# Fitting a nanobody to a T cell receptor variable domain

A β-sheet face that mixes exposed hydrophobic side chains with charged ones poses a chemical problem: a binder must cover the greasy surface while accommodating the charges around it. Here that face belongs to human T cell receptor alpha variable 36/delta variable 7.

Target sequence: EDKVVQSPLSLVVHEGDTVTLNCSYEVTNFRSLLWYKQEKKAPTFLFMLTSSGIEKKSGRLSSILDKKELFSILNITATQTGDSAIYLCAVE

Starting nanobody: EVQLVESGGGLVQPGGSLTLSCAASGFTVSGKFMAWYRQAPGKKRELVAGILSDGGTHYMDSVKGRFTISRDNAKNSVYLQMNSLRAEDTAVYYCAAERSRRGRLIEYWGQGTLVTVSS

Predicted starting complex, target first:
């Protein structure tokens, strides 16, 4: 049975903090892990990760994947009010 | 039972260096994701550095170039070399191991070691 679990489910931070979001999974035919940001109706794509050890970075956001330990981290530095959103993890 | 024990914290002047150690028991650090987190007063715990199961490393932007995470499999230990320390690096530093089992994130944490950077 395929599983994808995110943590924490919710988090309140002060501006300027660094936030770490986790996505753990167990799937049979892993191809990629994707992060999205959803502020309103449609999610906005952030990252697609396919390999361990390669950091993806876009501005204040970064993400890594560990395929052996089956999880990904999304990191947001110097948080701002515009970072308030639902962050979604999907595994294909 | 898994235990992660941090050591090496202390008082150091700005610009100084410290090496933090994390000795693991009941858990083999080789081939695992290991990380250092820190928590300053009034702040949430934040990821400082990680060493992935394949040996790749990840650092928060403010420490990149100053801190180095490493692993010694023979001593079953993980280290954080901290150079060019600044006042904002003052925090309790925690060693952590993270993994997924059956889709659930499993975390092991040490009790922390205090680093104070002050003149």
């Amino acid at each position: 049975e395929d599983k994808v679990v995110q943590s924490p489910l919710s988090l309140v931070v002060h501006e300027g903090d660094t936030v770490t979001l986790n996505c753990s999974y167990e799937v049979t035919n892993f191809r990629s892990l994707l992060w999205y940001k959803q502020e309103k109706k449609a999610p906005t794509f952030l990252f697609m990760l396919t390999s361990s050890g390669i950091e993806k970075k876009s501005g204040r956001l970064s993400s890594i994947l560990d395929k052996k330990e089956l999880f990904s981290i999304l990191n947001i530095t110097a948080t701002q009010t515009g970072d308030s959103a639902i962050y979604l993890c999907a595994v294909e | 039972e898994v235990q992660l024990v941090e050591s090496g914290g202390g008082l150091v002047q700005p610009g100084g260096s410290l090496t933090l150690s994390c000795a693991a028991s009941g858990f083999t650090v080789s081939g695992k994701f290991m990380a250092w987190y820190r928590q300053a007063p009034g702040k949430k715990r934040e990821l400082v550095a990680g060493i992935l199961s394949d040996g790749g490393t990840h650092y928060m932007d403010s420490v990149k170039g100053r801190f180095t995470i490493s692993r010694d499999n023979a001593k079953n230990s993980v280290y954080l070399q901290m150079n060019s320390l600044r006042a904002e690096d003052t925090a309790v530093y925690y060693c952590a191991a993270e993994r997924s089992r059956r889709g659930r994130l499993i975390e092991y944490w040490g009790q922390g070691t205090l680093v104070t950077v002050s003149s």

All structures and binding effects described here are computed, not measured. Numbering is sequential along each chain, with no antibody scheme. Each trial changes the parent, the best design so far.

Initially, binder F33 rests against target I64, F71 and I73. CDR2 meets target E55, I64 and D66, while CDR3 runs along target S24 to E26 and reaches target E69.

## Trial 1

Changing E to N at position 107, in CDR3, gives a predicted loss. The glutamate has no steady target contact, and the variant cannot be placed reliably, so contacts do not explain the result.

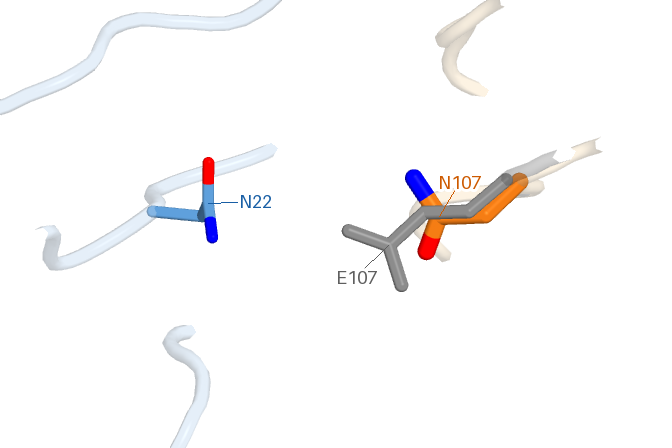
E to N at position 107 with target N22, showing the old side chain in gray, the new in orange and the target in blue. Throughout, dashed lines are the polar contacts of just the one model drawn; the text follows the consensus of the predictions, so the two can differ.

## Trial 2

With E to L at position 98, in CDR3, the modelled interface improves greatly, and this becomes the parent. Both side chains lie against target F71, but leucine probably suits the aromatic ring better because it covers it without burying a charge. Binder H58 also gains a hydrogen bond to target N75.

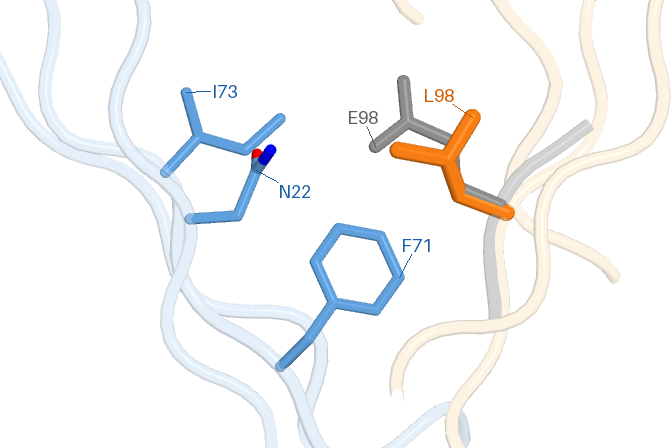
E to L at position 98, with target N22, F71 and I73.

## Trial 3

G to H at position 103, in CDR3, brings a large predicted loss. Glycine's backbone hydrogen-bonds to target S24 and E26. Histidine touches target K3, V5 and Y25 but keeps only the first of those bonds, and binder R102 also loses its bond to target E26. The added bulk seems to displace the loop.

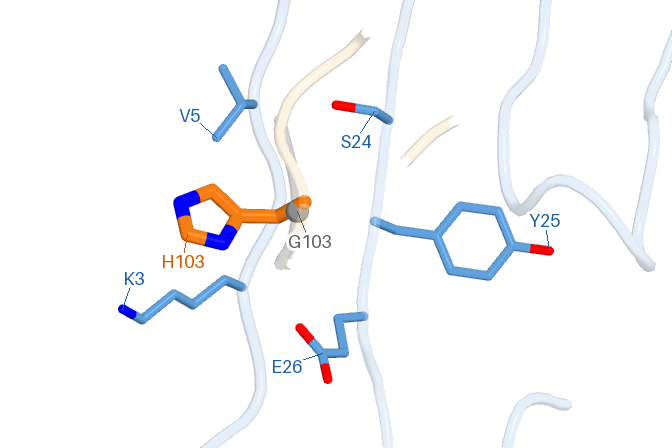
G to H at position 103, with target K3, V5 and S24 to E26.

## Trial 4

The modelled interface deteriorates with G to L at position 103. Leucine contacts target K3 to V5, Y25 and E26, but both of glycine's backbone hydrogen bonds disappear. Extra packing apparently cannot replace a close backbone approach.

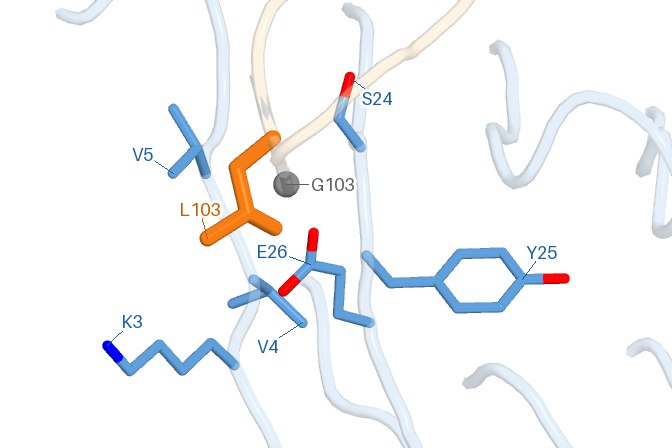
G to L at position 103, with target K3 to V5 and S24 to E26.

## Trial 5

S to G at position 100, in CDR3, yields a predicted gain and is carried forward. Serine's hydrogen bond to the target Y25 backbone and its contact with target L70 go, while the backbone pairing with target E69 stays. Binder R101 gains a salt bridge to that glutamate, perhaps because glycine lets the loop settle differently.

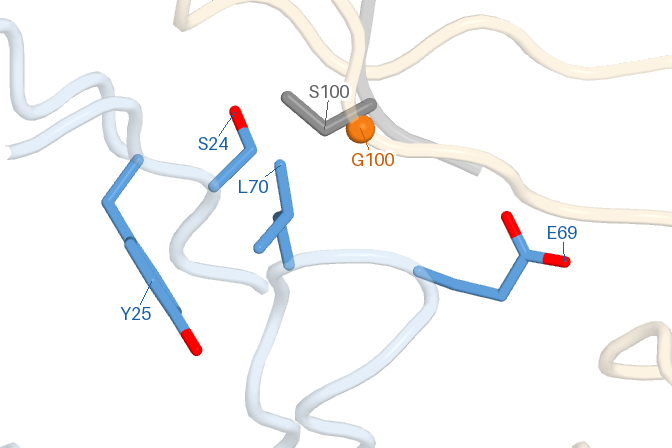
S to G at position 100, with target S24, Y25, E69 and L70.

## Trial 6

After H to Y at position 58, in CDR2, the modelled interface improves, giving a new parent. Both rings lie against target E55 and I64 and hydrogen-bond to target N75. Tyrosine trades a hydrogen bond to target E55 for one to target S62, and its larger ring may cover the sheet better.

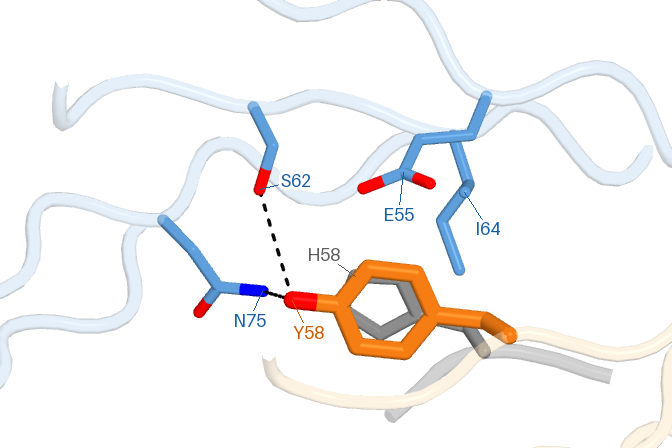
H to Y at position 58, with target E55, S62, I64 and N75.

## Trial 7

L to H at position 52, in CDR2, leaves the prediction about level, so the parent stays. Leucine rests on target D66. Histidine adds contacts with target G53 and I64, and hydrogen bonds to target D66 and the L65 backbone. Losses elsewhere may offset these, including binder Y58's bond to target S62.

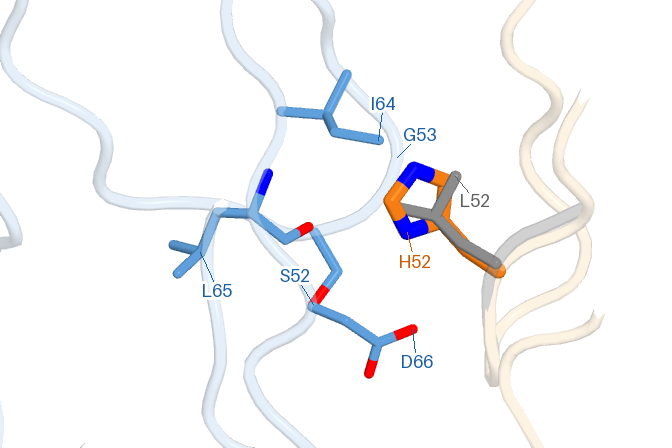
L to H at position 52, with target G53, I64, L65 and D66.

## Trial 8

A large predicted loss follows S to E at position 53, in CDR2. Serine hydrogen-bonds to target D66 through both backbone and side chain. Glutamate bonds to target S52 instead and puts a negative charge near target D66, probably turning attraction into repulsion.

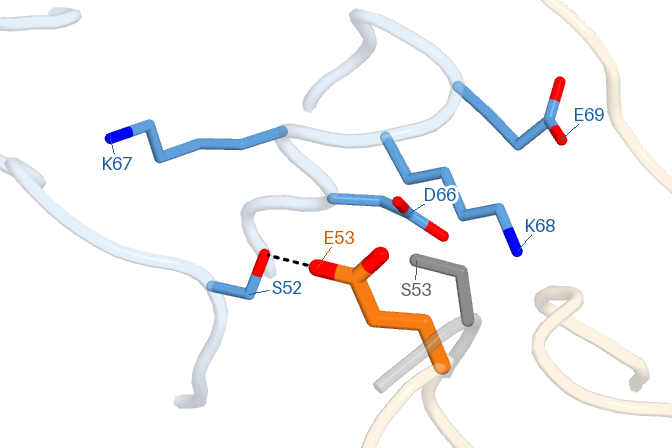
S to E at position 53, with target S52, D66 and K68.

## Trial 9

With S to D at position 53, the modelled interface deteriorates sharply. Aspartate still touches target K68, but it too loses the bonds to target D66 and sits near its carboxylate. Two acids of different length faring alike suggests that charge and lost hydrogen bonds matter more than reach.

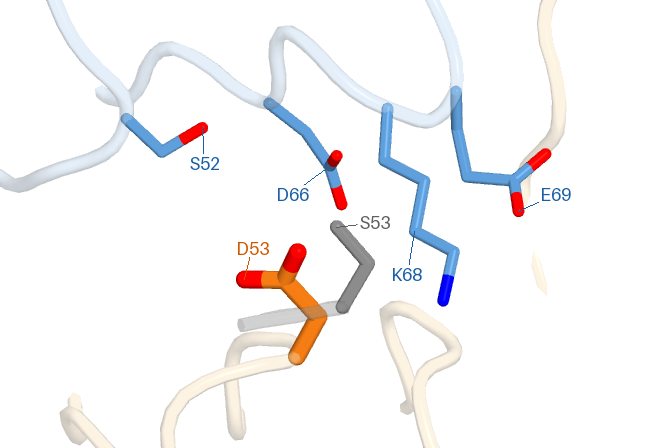
S to D at position 53, with target S52, D66 and K68.

## Trial 10

L to N at position 52 produces a large predicted loss. Where leucine presses against target D66, asparagine only grazes that residue and its neighbours. Since histidine is tolerated, poor filling of the space is a likelier cause than polarity alone.

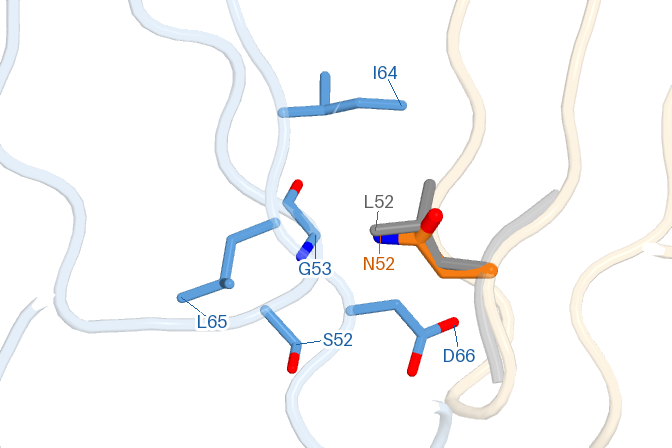
L to N at position 52, with target S52, G53 and I64 to D66.

## Trial 11

On changing G to Y at position 100, the modelled interface deteriorates greatly. The ring reaches target V5 and S24 to E26, but the backbone pairing with target E69 breaks, and binder F33 leaves target I64 and I73. A bulky residue here appears to shift the binder well beyond this loop.

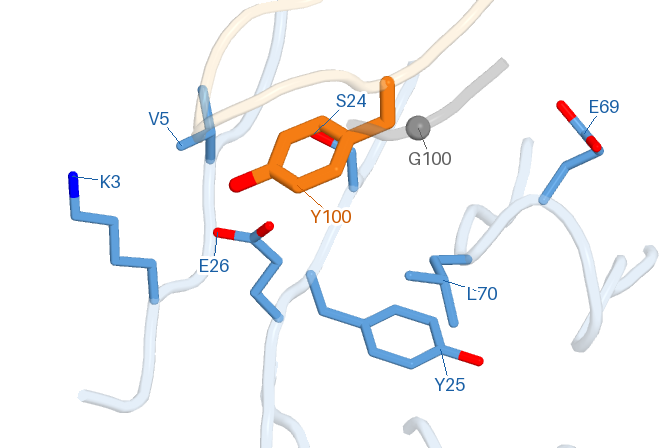
G to Y at position 100, with target V5, S24 to E26 and E69.

## Trial 12

R to I at position 99, in CDR3, results in a predicted loss. Arginine lies along target E69 and forms a salt bridge with it, whereas isoleucine hardly reaches it. New hydrogen bonds elsewhere in CDR3 apparently do not make up for the missing charge pair.

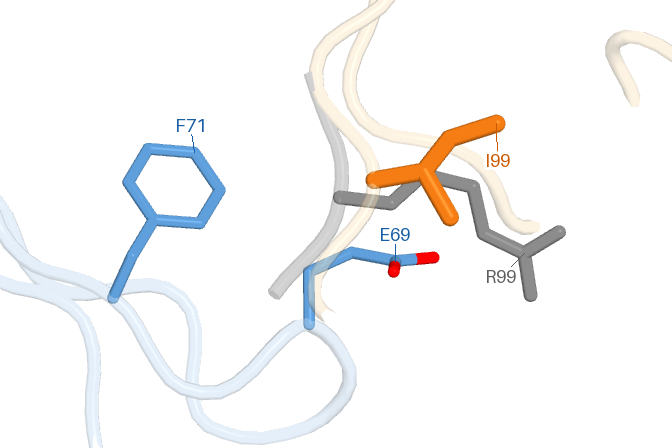
R to I at position 99, with target E69 and F71.

## Trial 13

The modelled interface deteriorates after Y to L at position 58. Leucine touches target I54 and I64 but gives up contact with target E55 and hydrogen bonds to target S62 and N75. Binder F33 and L47 also lose target I73. A flat ring may seat this region better than a branched chain.

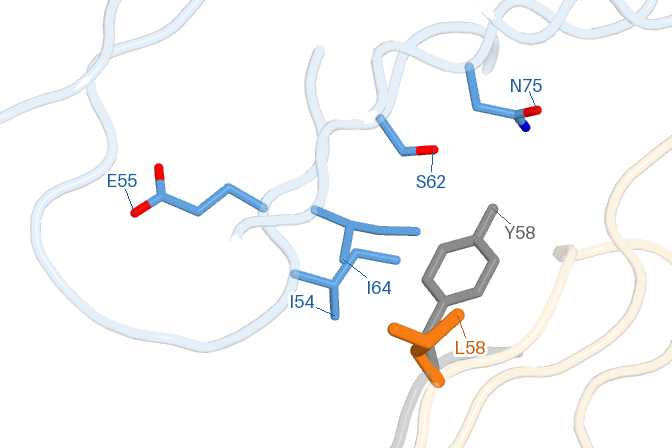
Y to L at position 58, with target I54, E55, S62, I64 and N75.

## Trial 14

F to V at position 33, in CDR1, causes a large predicted loss. Phenylalanine spans target I64, D66, F71 and I73. Valine picks up target E69 but loses both isoleucines, and is probably too small for this central position.

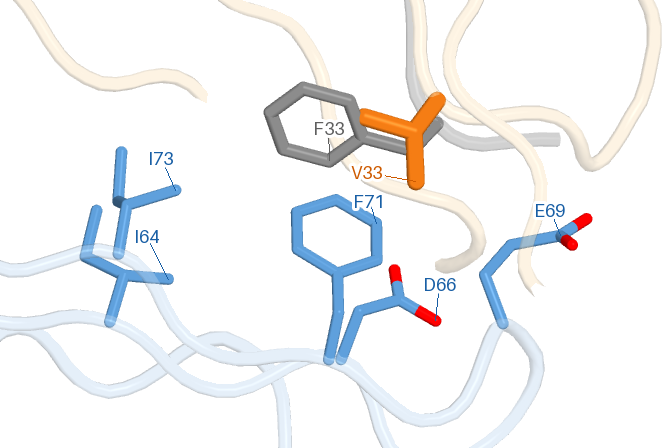
F to V at position 33, with target I64, D66, E69, F71 and I73.

## Trial 15

With R to Q at position 104, in CDR3, the modelled interface is essentially unchanged, and the parent stays. Arginine only brushes target S24, and glutamine makes similarly faint contact with target V5 and S24. Neither seems to contribute much.

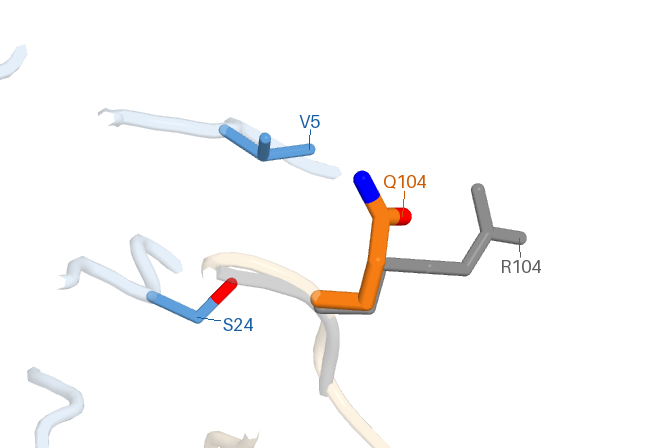
R to Q at position 104, with target V5 and S24.

## Trial 16

F to Y at position 33 gives a predicted gain and enters the parent. Tyrosine keeps target D66 and F71 while releasing target I64 and I73, so its own contacts do not explain the gain. The benefit may come from resettling nearby: binder L52 meets target G53, binder Y58 meets target I54, and the backbone of binder Y59 hydrogen-bonds to target K56.

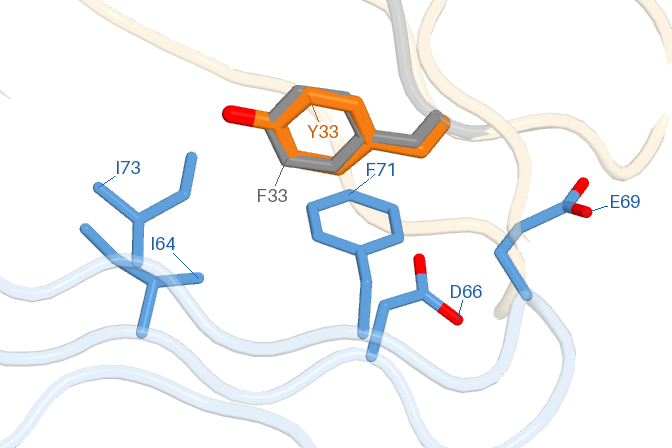
F to Y at position 33, with target I64, D66, F71 and I73.

## Trial 17

Y to F at position 58 is predicted to be about neutral, so tyrosine stays. In this parent, tyrosine no longer hydrogen-bonds to the target, and both rings rest on target I54 and I64. The ring therefore seems to matter more than the hydroxyl.

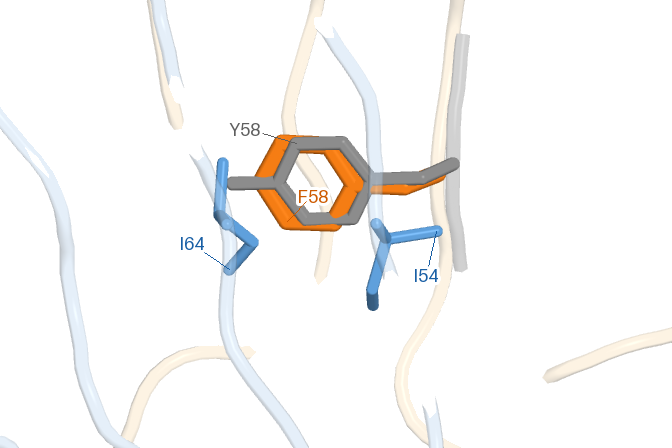
Y to F at position 58, with target I54 and I64.

## Trial 18

After R to E at position 99, the modelled interface deteriorates severely. The salt bridge with target E69 gives way to two neighbouring negative charges. Together with the milder loss for isoleucine, this suggests that repulsion adds to the cost of removing the bridge.

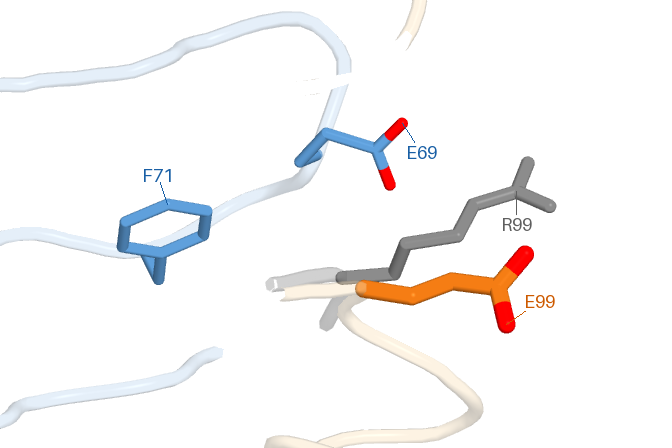
R to E at position 99, with target E69 and F71.

## Trial 19

L to N at position 52, now in the parent carrying Y33, brings a large predicted loss. Leucine contacts target G53 and D66, but the variant has no reliable placement to compare. The outcome agrees with trial 10.

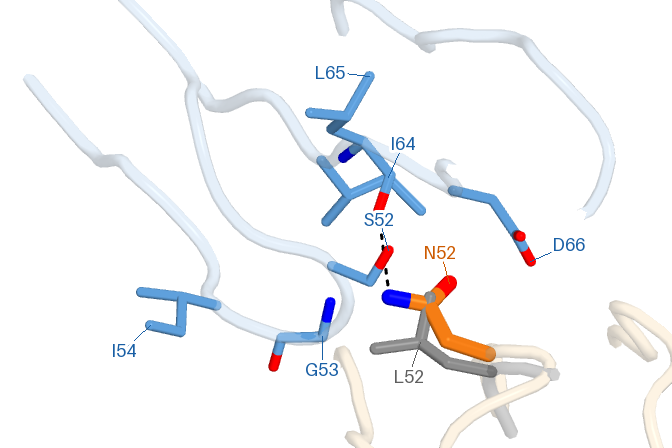
L to N at position 52, with target S52 to I54 and I64 to D66.

## What this target wants from a binder

The best design overall is: EVQLVESGGGLVQPGGSLTLSCAASGFTVSGKYMAWYRQAPGKKRELVAGILSDGGTYYMDSVKGRFTISRDNAKNSVYLQMNSLRAEDTAVYYCAALRGRRGRLIEYWGQGTLVTVSS

It combines F to Y at position 33, H to Y at position 58, E to L at position 98 and S to G at position 100. Its interface is confidently modelled, with a large predicted gain over the start.

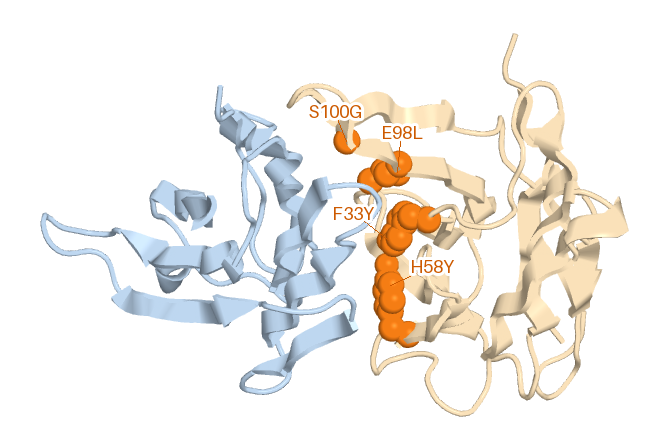
The final complex, with the target pale blue, the binder pale orange and side chains that differ from the start as orange spheres.

Across the sheet, the predictions favor leucine at binder position 98 and an aromatic ring, preferably tyrosine, at 33, both against target F71. Tyrosine or phenylalanine at 58 covers target I54 and I64.

Around target D66, they favor a hydrogen-bonding serine at binder position 53 and a space-filling leucine or histidine at 52. In CDR3, they favor arginine at 99 opposite target E69, and glycines at 100 and 103, where the backbone makes the hydrogen bonds.

The predictions argue against acids at binder positions 53 and 99, bulk at 100 and 103, valine at 33, leucine at 58, and asparagine at 52 or, for unclear reasons, 107.